Lysines, histidines, exposed loop backbone and a small aliphatic patch lie close together on this site, so a binder must accommodate charged, polar and nonpolar groups at once. The target was a helix-turn-helix domain-containing protein from Treponema, and the binder was an antibody Fv. Every structure and effect described here was computed, and none was measured.

Target sequence: MSFRENLKDELTFQDMTVKELANKTGISKHTIDHYLTTNGSQPQVELAVRIAKALNVTVEYLVLGKATSELSDQSKNRISTIKKIERLPENDFNFIERIVNNLEK

Starting Fv: VH: QITLKESGPTLVKPTQTLTLTCTVSGFSLTKYEVHWIRQPPGKALEWLGVIDDDGVKMYNAAFMSRLTITKDNSKNQVVLTMNNMDPVDTATYYCARGMDSSDSAEYWGQGTLVTVSS VL: DIQMTQSPSSLSASVGDRVTITCKASQDVDFFLAWYQQKPGKAPKLLIYDATNRATGVPDRFSGSGYGTDFTFTISSLQPEDIATYFCQQDIIFQLTFGQGTKLEIK

Computed backbone of the complex, before any changes:
């Protein structure tokens, strides 16, 4: 799937309008509308990062789509665990970091 | 016919608050965004901010601490408020309507010169 | 912020001449670039949007070209009423930014 299709699908999944995305990113609504057209360009790298951050996804996901999501169940579980660790309060994260550093010798 | 007209004081003292009103006709504020843009004498145009059809605002970062844009859809009015005016804020102030297909300003008011001096 | 730099800052030409003004963006703006005309004491008038599209009622002698960072505005045959300052503007991201302008005079 193309960047246009992946962006459209993600907006639909999150129930986010183009106007809401424009407001969160500082990108003109008309610019984002262009990215969503069949013959539209892809955003330059900096704008792709803004869009990905506003949607809480990666640029890789927007470019490649679900092609990167066909992982083994074990790999998905590791990714999920890493995401949980990233969301920890700083004190809890530092505790986990110390454990990981000690085990990784 | 689509028109925009800026109104308000033409002389303001330093530290005072400027309030300008843009009165629009020929289009609905529920369908189009309105920009505020200023031009110091002999200098480039400077975008101040926008209020969209839903009332969502975007401001130039250099002004956002002292700038407020509001609107009243039923009165066809968009209001610019700028606090703590300084002589460097002397400029012609414009309101302008964006296009259907871009953020380019298709229709402009005639502008109003605001002078900030003691 | 995206800075817009125009050149030349001023220019003199004769009626019937081809006039070219350039605009350079500090970063890629795709085709999201407009050109305005401003006559002394008047508000700007939109001439070109999306780099190449003439606004409604704009004569064919006005044209724009370019993509990315380098843009050109052309008057194919200068007319006496074209005395003005011309500005470029990017509208790819907020905050919207304008070039410093090019003052055009008739010899």
């Amino acid at each position: 799937m193309s960047f246009r299709e992946n962006l459209k699908d993600e907006l639909t999944f999150q129930d986010m309008t183009v106007k809401e995305l424009a407001n969160k990113t500082g990108i003109s609504k008309h610019t984002i509308d262009h990215y969503l057209t069949t013959n539209g360009s892809q955003p330059q790298v900096e704008l792709a990062v803004r869009i990905a951050k506003a949607l809480n996804v990666t640029v890789e996901y927007l470019v490649l789509g679900k092609a990167t999501s066909e992982l083994s169940d074990q790999s998905k579980n590791r990714i999920s665990t890493i995401k949980k660790i990233e969301r920890l309060p700083e004190n809890d994260f530092n505790f986990i970091e110390r454990i990981v550093n000690n085990l990784e010798k | 016919q689509i028109t925009l007209k800026e109104s308000g004081p033409t002389l303001v003292k330093p530290t005072q608050t400027l309030t300008l009103t843009c009165t629009v006709s020929g289009f609905s504020l529920t369908k189009y965004e309105v920009h505020w843009i200023r031009q110091p004498p002999g200098k480039a145009l400077e975008w101040l901010g926008v209020i969209d059809d839903d009332g969502v605002k975007m401001y130039n970062a250099a002004f956002m601490s002292r700038l407020t844009i509001t609107k009243d859809n039923s009165k066809n009015q968009v209001v610019l408020t700028m606090n703590n005016m300084d002589p460097v804020d002397t400029a012609t102030y414009y309101c302008a309507r964006g296009m259907d297909s871009s953020d380019s300003a298709e229709y402009w008011g005639q502008g109003t010169l605001v002078t900030v001096s003691s | 912020d995206i800075q817009m730099t125009q050149s030349p800052s001023s220019l003199s030409a004769s009626v019937g001449d081809r006039v070219t003004i350039t605009c350079k963006a500090s970063q890629d703006v795709d085709f999201f670039l407009a050109w305005y005309q401003q006559k002394p004491g008047k508000a700007p008038k939109l001439l070109i949007y999306d780099a190449t599209n003439r606004a409604t009622g704009v004569p064919d002698r006005f044209s724009g070209s370019g993509y990315g960072t380098d843009f050109t505005f052309t008057i194919s045959s200068l007319q006496p009423e074209d005395i003005a300052t011309y500005f470029c503007q990017q509208d790819i991201i907020f905050q919207l930014t304008f070039g410093q302008g090019t003052k055009l005079e008739i010899k």

Binder residues are marked HC (heavy chain) or LC (light chain) and numbered sequentially along each chain; unmarked residues belong to the target. Each variant was made from, and compared with, the parent sequence, the best design up to that point.

## Variant 1

With F to W at LC position 31 and F to L at LC position 94, predicted affinity fell. In CDR-L1, LC F31 had rested against H34, whereas tryptophan only grazed S41. In CDR-L3, leucine kept the backbone hydrogen bond with G26 but lost the packing against S28. Either loss may have contributed.

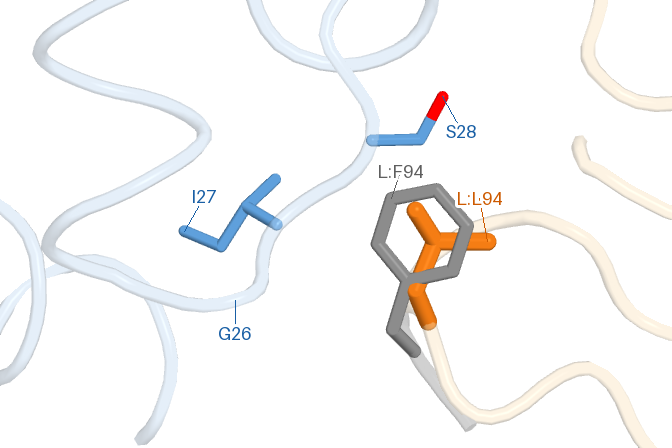
F to L at LC position 94 is shown with the old side chain gray, the new one orange, and target G26, I27 and S28 blue. Only one of the repeated predictions is pictured each time, with dashes for its possible hydrogen bonds; the text follows the consensus of the predictions, so the two can differ.

## Variant 2

Combining D to E at HC position 54 with D to T at HC position 103 was predicted to be harmful. Glutamate preserved the CDR-H2 salt bridge to K19. In CDR-H3, threonine gave up the aspartate's hydrogen bond to S28 and its packing against H30, which seemed the likelier cause.

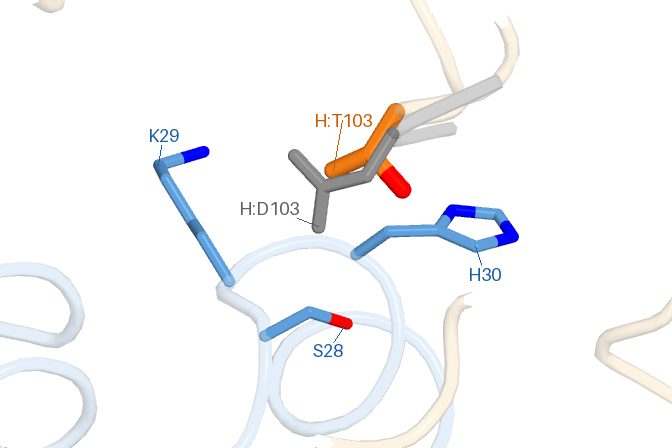
D to T at HC position 103 is shown beside S28, K29 and H30.

## Variant 3

D to S at LC position 91 was predicted to be harmless but brought no gain, and was not kept. Both residues only brushed S28 and T31, suggesting that this CDR-L3 carboxylate contributed little.

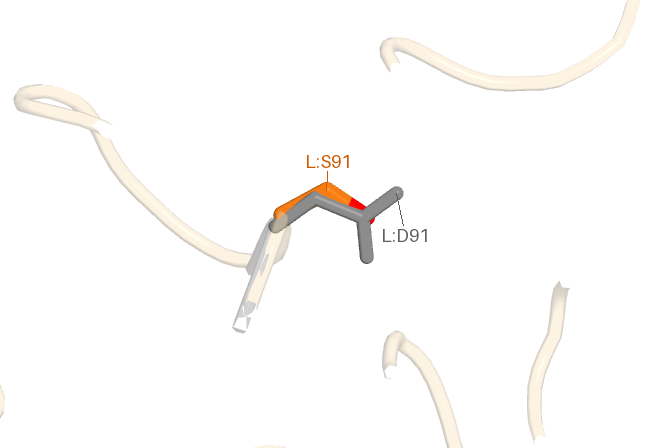
D to S at LC position 91 has no target residue near enough to draw.

## Variant 4

I to M at LC position 93 raised predicted affinity. Isoleucine had packed against I27 and L47; methionine kept both and also reached G26 and R50. Its longer, flexible side chain probably followed this patch more closely. The edit entered the parent sequence.

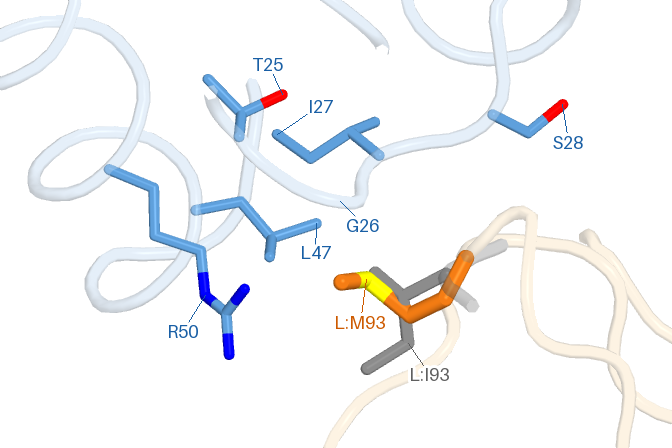
I to M at LC position 93 appears with G26, I27, L47 and R50.

## Variant 5

After F to Q at LC position 31 and F to E at LC position 32, predicted affinity fell sharply. Both rings had lain against H34, and LC F32 also against T31. Glutamine scarcely reached H34, while glutamate hydrogen-bonded to H30 and H34. These polar contacts apparently could not replace the nonpolar packing.

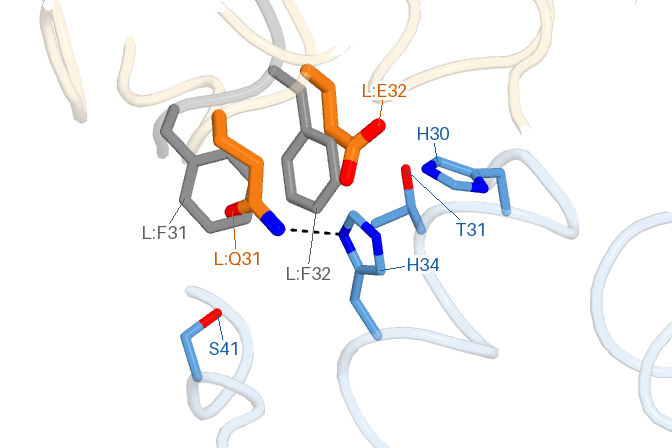
F to Q at LC position 31 and F to E at LC position 32 appear with H30, T31 and H34.

## Variant 6

E to K at HC position 33, with D to T at HC position 103, was expected to hurt greatly. In CDR-H1, glutamate had skimmed H30, and lysine found no stable partner. Threonine lost the aspartate's hydrogen bonds to S28 and H30, and the binder shifted on the target. Removing two acids and adding a base probably suited this lysine-bearing surface poorly.

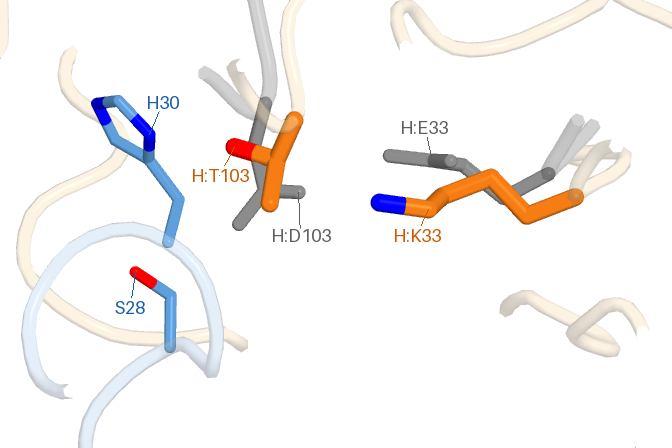
E to K at HC position 33 and D to T at HC position 103 appear with S28 and H30.

## Variant 7

On its own, D to Q at LC position 28 lowered predicted affinity. This CDR-L1 residue still lay against Q44, but its backbone no longer hydrogen-bonded to it. The aspartate's charge or short length may have helped to position the loop.

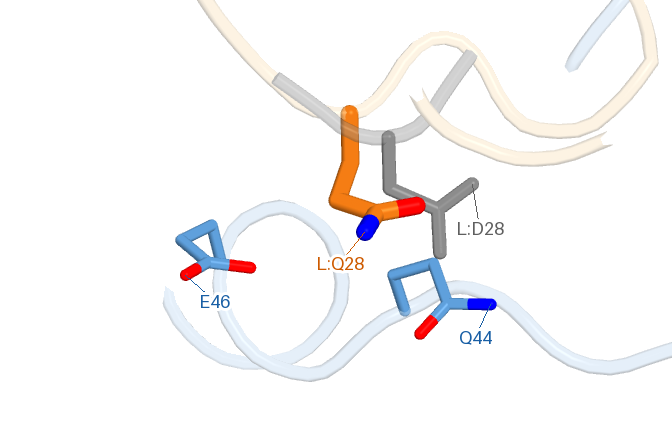
D to Q at LC position 28 is shown near Q44 and E46.

## Variant 8

I to Q at LC position 92 and F to S at LC position 94 were together predicted to be harmful. Glutamine retained contact with T31 and L47, and the backbone pairing with G26 and S28 survived. Serine added a hydrogen bond to the I27 backbone, but LC positions 93 and 94 both stopped packing against G26. Extra hydrogen bonds seemingly did not repay the lost hydrophobic surface.

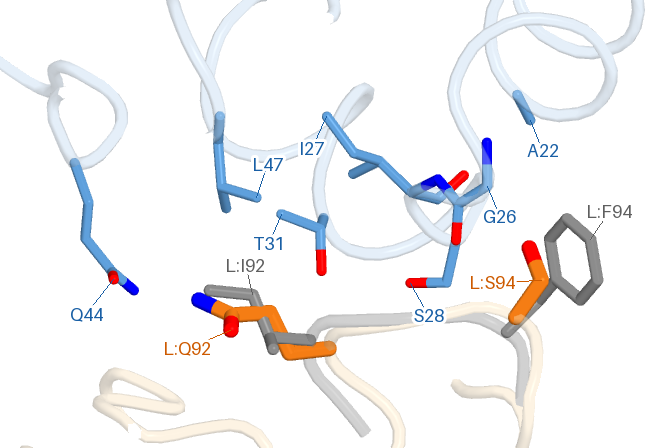
I to Q at LC position 92 and F to S at LC position 94 appear with G26, I27, S28, T31 and L47.

## Variant 9

Pairing M to F at HC position 58 with D to Q at LC position 28 made predicted affinity fall steeply. In CDR-H2, phenylalanine met N23 as methionine had, and this time glutamine kept both Q44 contacts. Elsewhere, CDR-L3 lost packing against G26 and I27. Contacts at the edited positions did not explain the decline.

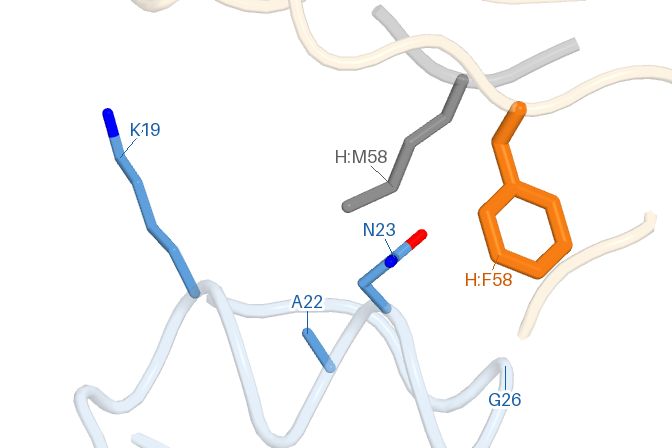
M to F at HC position 58 is shown beside K19, A22 and N23.

## Variant 10

E to R at HC position 33 plus D to G at HC position 103 was predicted to be very harmful. Arginine made no lasting contact, glycine could not supply the side-chain bonds to S28 and H30, and HC D52 lost its salt bridge to K19. As in variant 6, a less acidic heavy chain was a plausible cause.

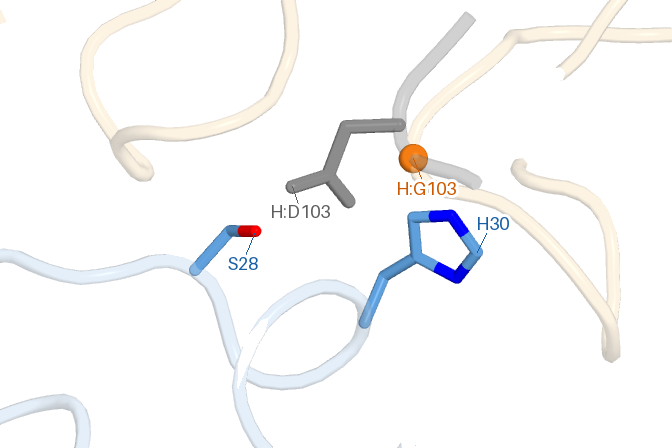
D to G at HC position 103 is shown with S28 and H30.

## Variant 11

With D to E at LC position 30 and F to M at LC position 32, predicted affinity rose. Aspartate had made only glancing contacts. Glutamate, one methylene longer, hydrogen-bonded to Y35 and the Q44 backbone and packed against both residues. Methionine preserved the ring's contacts with T31 and H34. The added reach probably mattered, although neither edit was tested alone. Both joined the parent sequence.

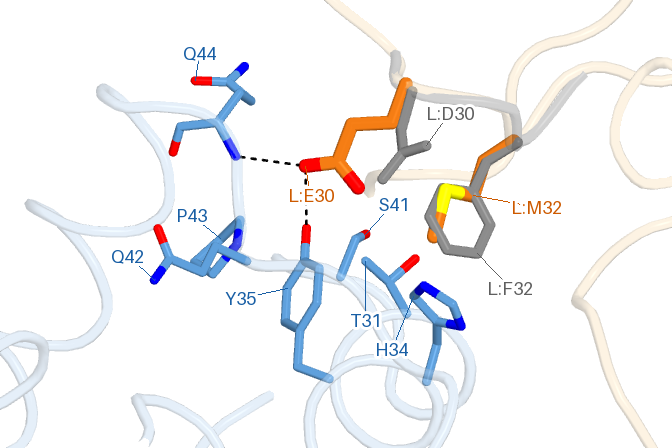
D to E at LC position 30 and F to M at LC position 32 appear with T31, H34, Y35 and Q44.

## Variant 12

D to P at HC position 100 and F to H at LC position 94 left predicted affinity about level, and were not retained. Proline, which lacks an amide hydrogen, lost the backbone bond to H30. Histidine kept the G26 contacts and added packing against A22 and S28. HC D103 lost contacts while HC S101 and LC D50 gained bonds to H30, so gains and losses may have cancelled.

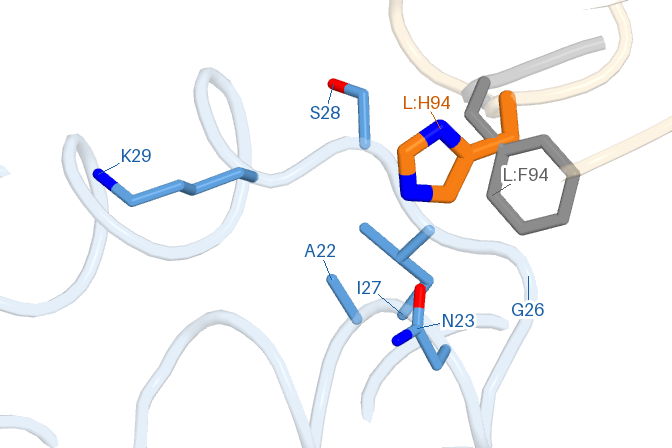
F to H at LC position 94 is shown among A22, G26 and S28.

## Variant 13

D to N at LC position 28, alongside I to T at LC position 92, was expected to hurt severely. Asparagine kept the Q44 contacts but removed a charge. Threonine maintained the backbone hydrogen bonds yet lost isoleucine's packing against T31 and L47, probably because it was smaller and more polar.

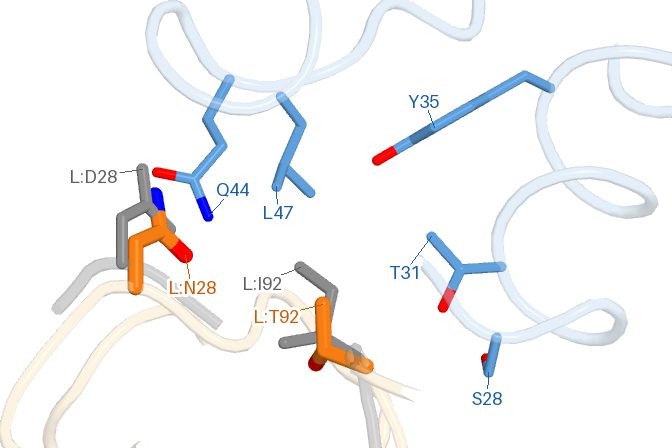
D to N at LC position 28 and I to T at LC position 92 appear with T31, Q44 and L47.

## Variant 14

When D to T at HC position 103 accompanied M to W at LC position 93, predicted affinity fell. Tryptophan covered G26, I27, L47 and R50, where methionine in this parent sequence covered only the first two. Threonine again forfeited the bonds to S28 and H30, so the effect of tryptophan itself remained unresolved.

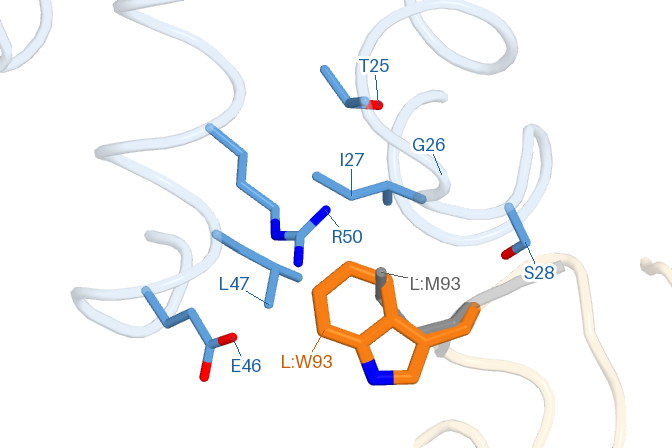
M to W at LC position 93 is shown with G26, I27, L47 and R50.

## Variant 15

S to R at HC position 101 with E to H at LC position 30 was predicted to be harmful. Arginine bonded through its backbone to H30, which serine had only grazed. The new histidine held on to Y35 but lacked glutamate's contacts with Q44, and LC D28 also stopped packing there. Engaging Y35 without Q44 may have been insufficient.

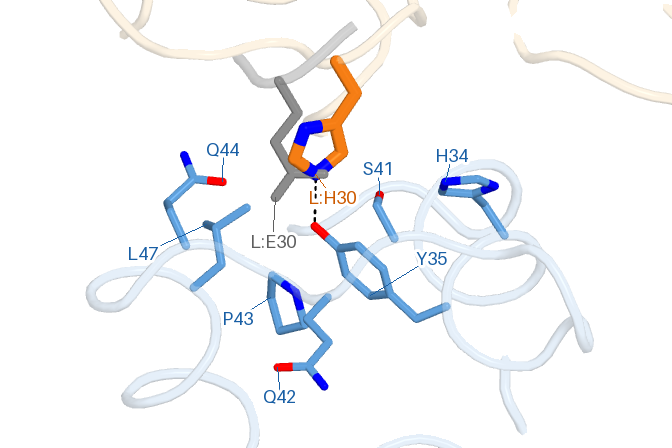
E to H at LC position 30 is shown near Y35 and Q44.

## Variant 16

E to D at HC position 33 and D to V at LC position 91 were jointly predicted to be helpful. The shorter acid exchanged a hydrogen bond to H30 for a salt bridge with K29, which HC D53 now also engaged. Valine lost a backbone bond to T31 and hardly met the target. Charge pairing at K29 was a plausible explanation, though the edits were not separated. Both were carried forward.

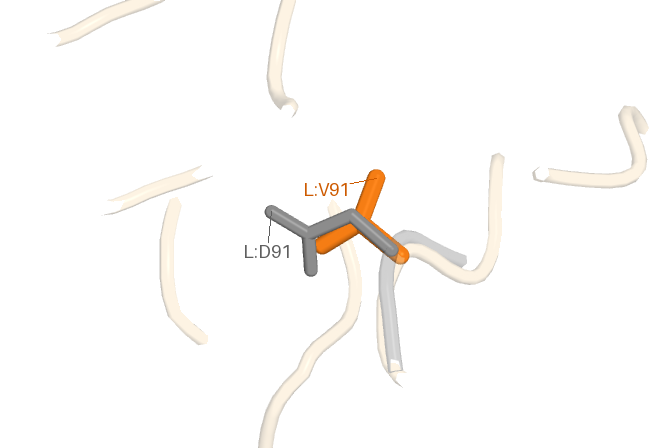
D to V at LC position 91 is shown with no target residue in drawing range.

## Final design

Variant 16 was the best overall, with predicted affinity far above that of the starting Fv. Its retained edits gave HC D33, LC E30, LC M32, LC V91 and LC M93.

Final Fv: VH: QITLKESGPTLVKPTQTLTLTCTVSGFSLTKYDVHWIRQPPGKALEWLGVIDDDGVKMYNAAFMSRLTITKDNSKNQVVLTMNNMDPVDTATYYCARGMDSSDSAEYWGQGTLVTVSS VL: DIQMTQSPSSLSASVGDRVTITCKASQDVEFMLAWYQQKPGKAPKLLIYDATNRATGVPDRFSGSGYGTDFTFTISSLQPEDIATYFCQQVIMFQLTFGQGTKLEIK

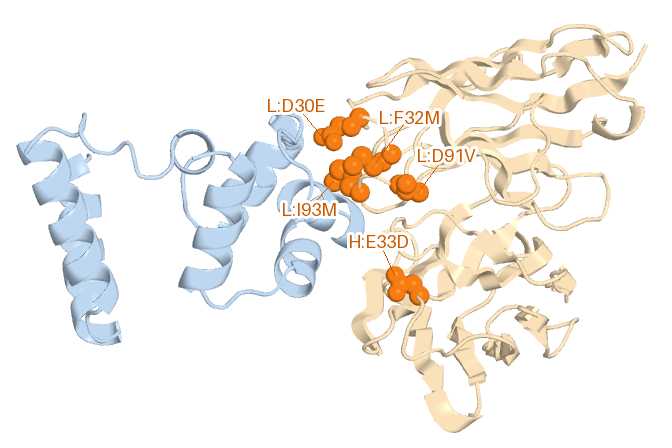
The whole complex is shown with the target pale blue, the binder pale orange, and side chains that differ from the start as orange spheres.

The predictions favored an acidic heavy chain, with aspartates at HC positions 33, 52, 53 and 54 facing K19 and K29, and HC D103 beside S28 and H30. In CDR-L1, they favored LC D28 against Q44, a glutamate at LC position 30 spanning Y35 and Q44, and nonpolar side chains at LC positions 31 and 32 over H34 and T31. In CDR-L3, they favored backbone pairing with G26 and S28, supported by LC I92 against T31 and L47, a flexible LC M93, and a ring at LC position 94. LC position 91 needed no acid.

Although most edits were assessed in pairs, the predictions argued against a basic residue at HC position 33, loss of the aspartate at HC position 103 or LC position 28, and polar replacements at LC positions 31, 32 and 92.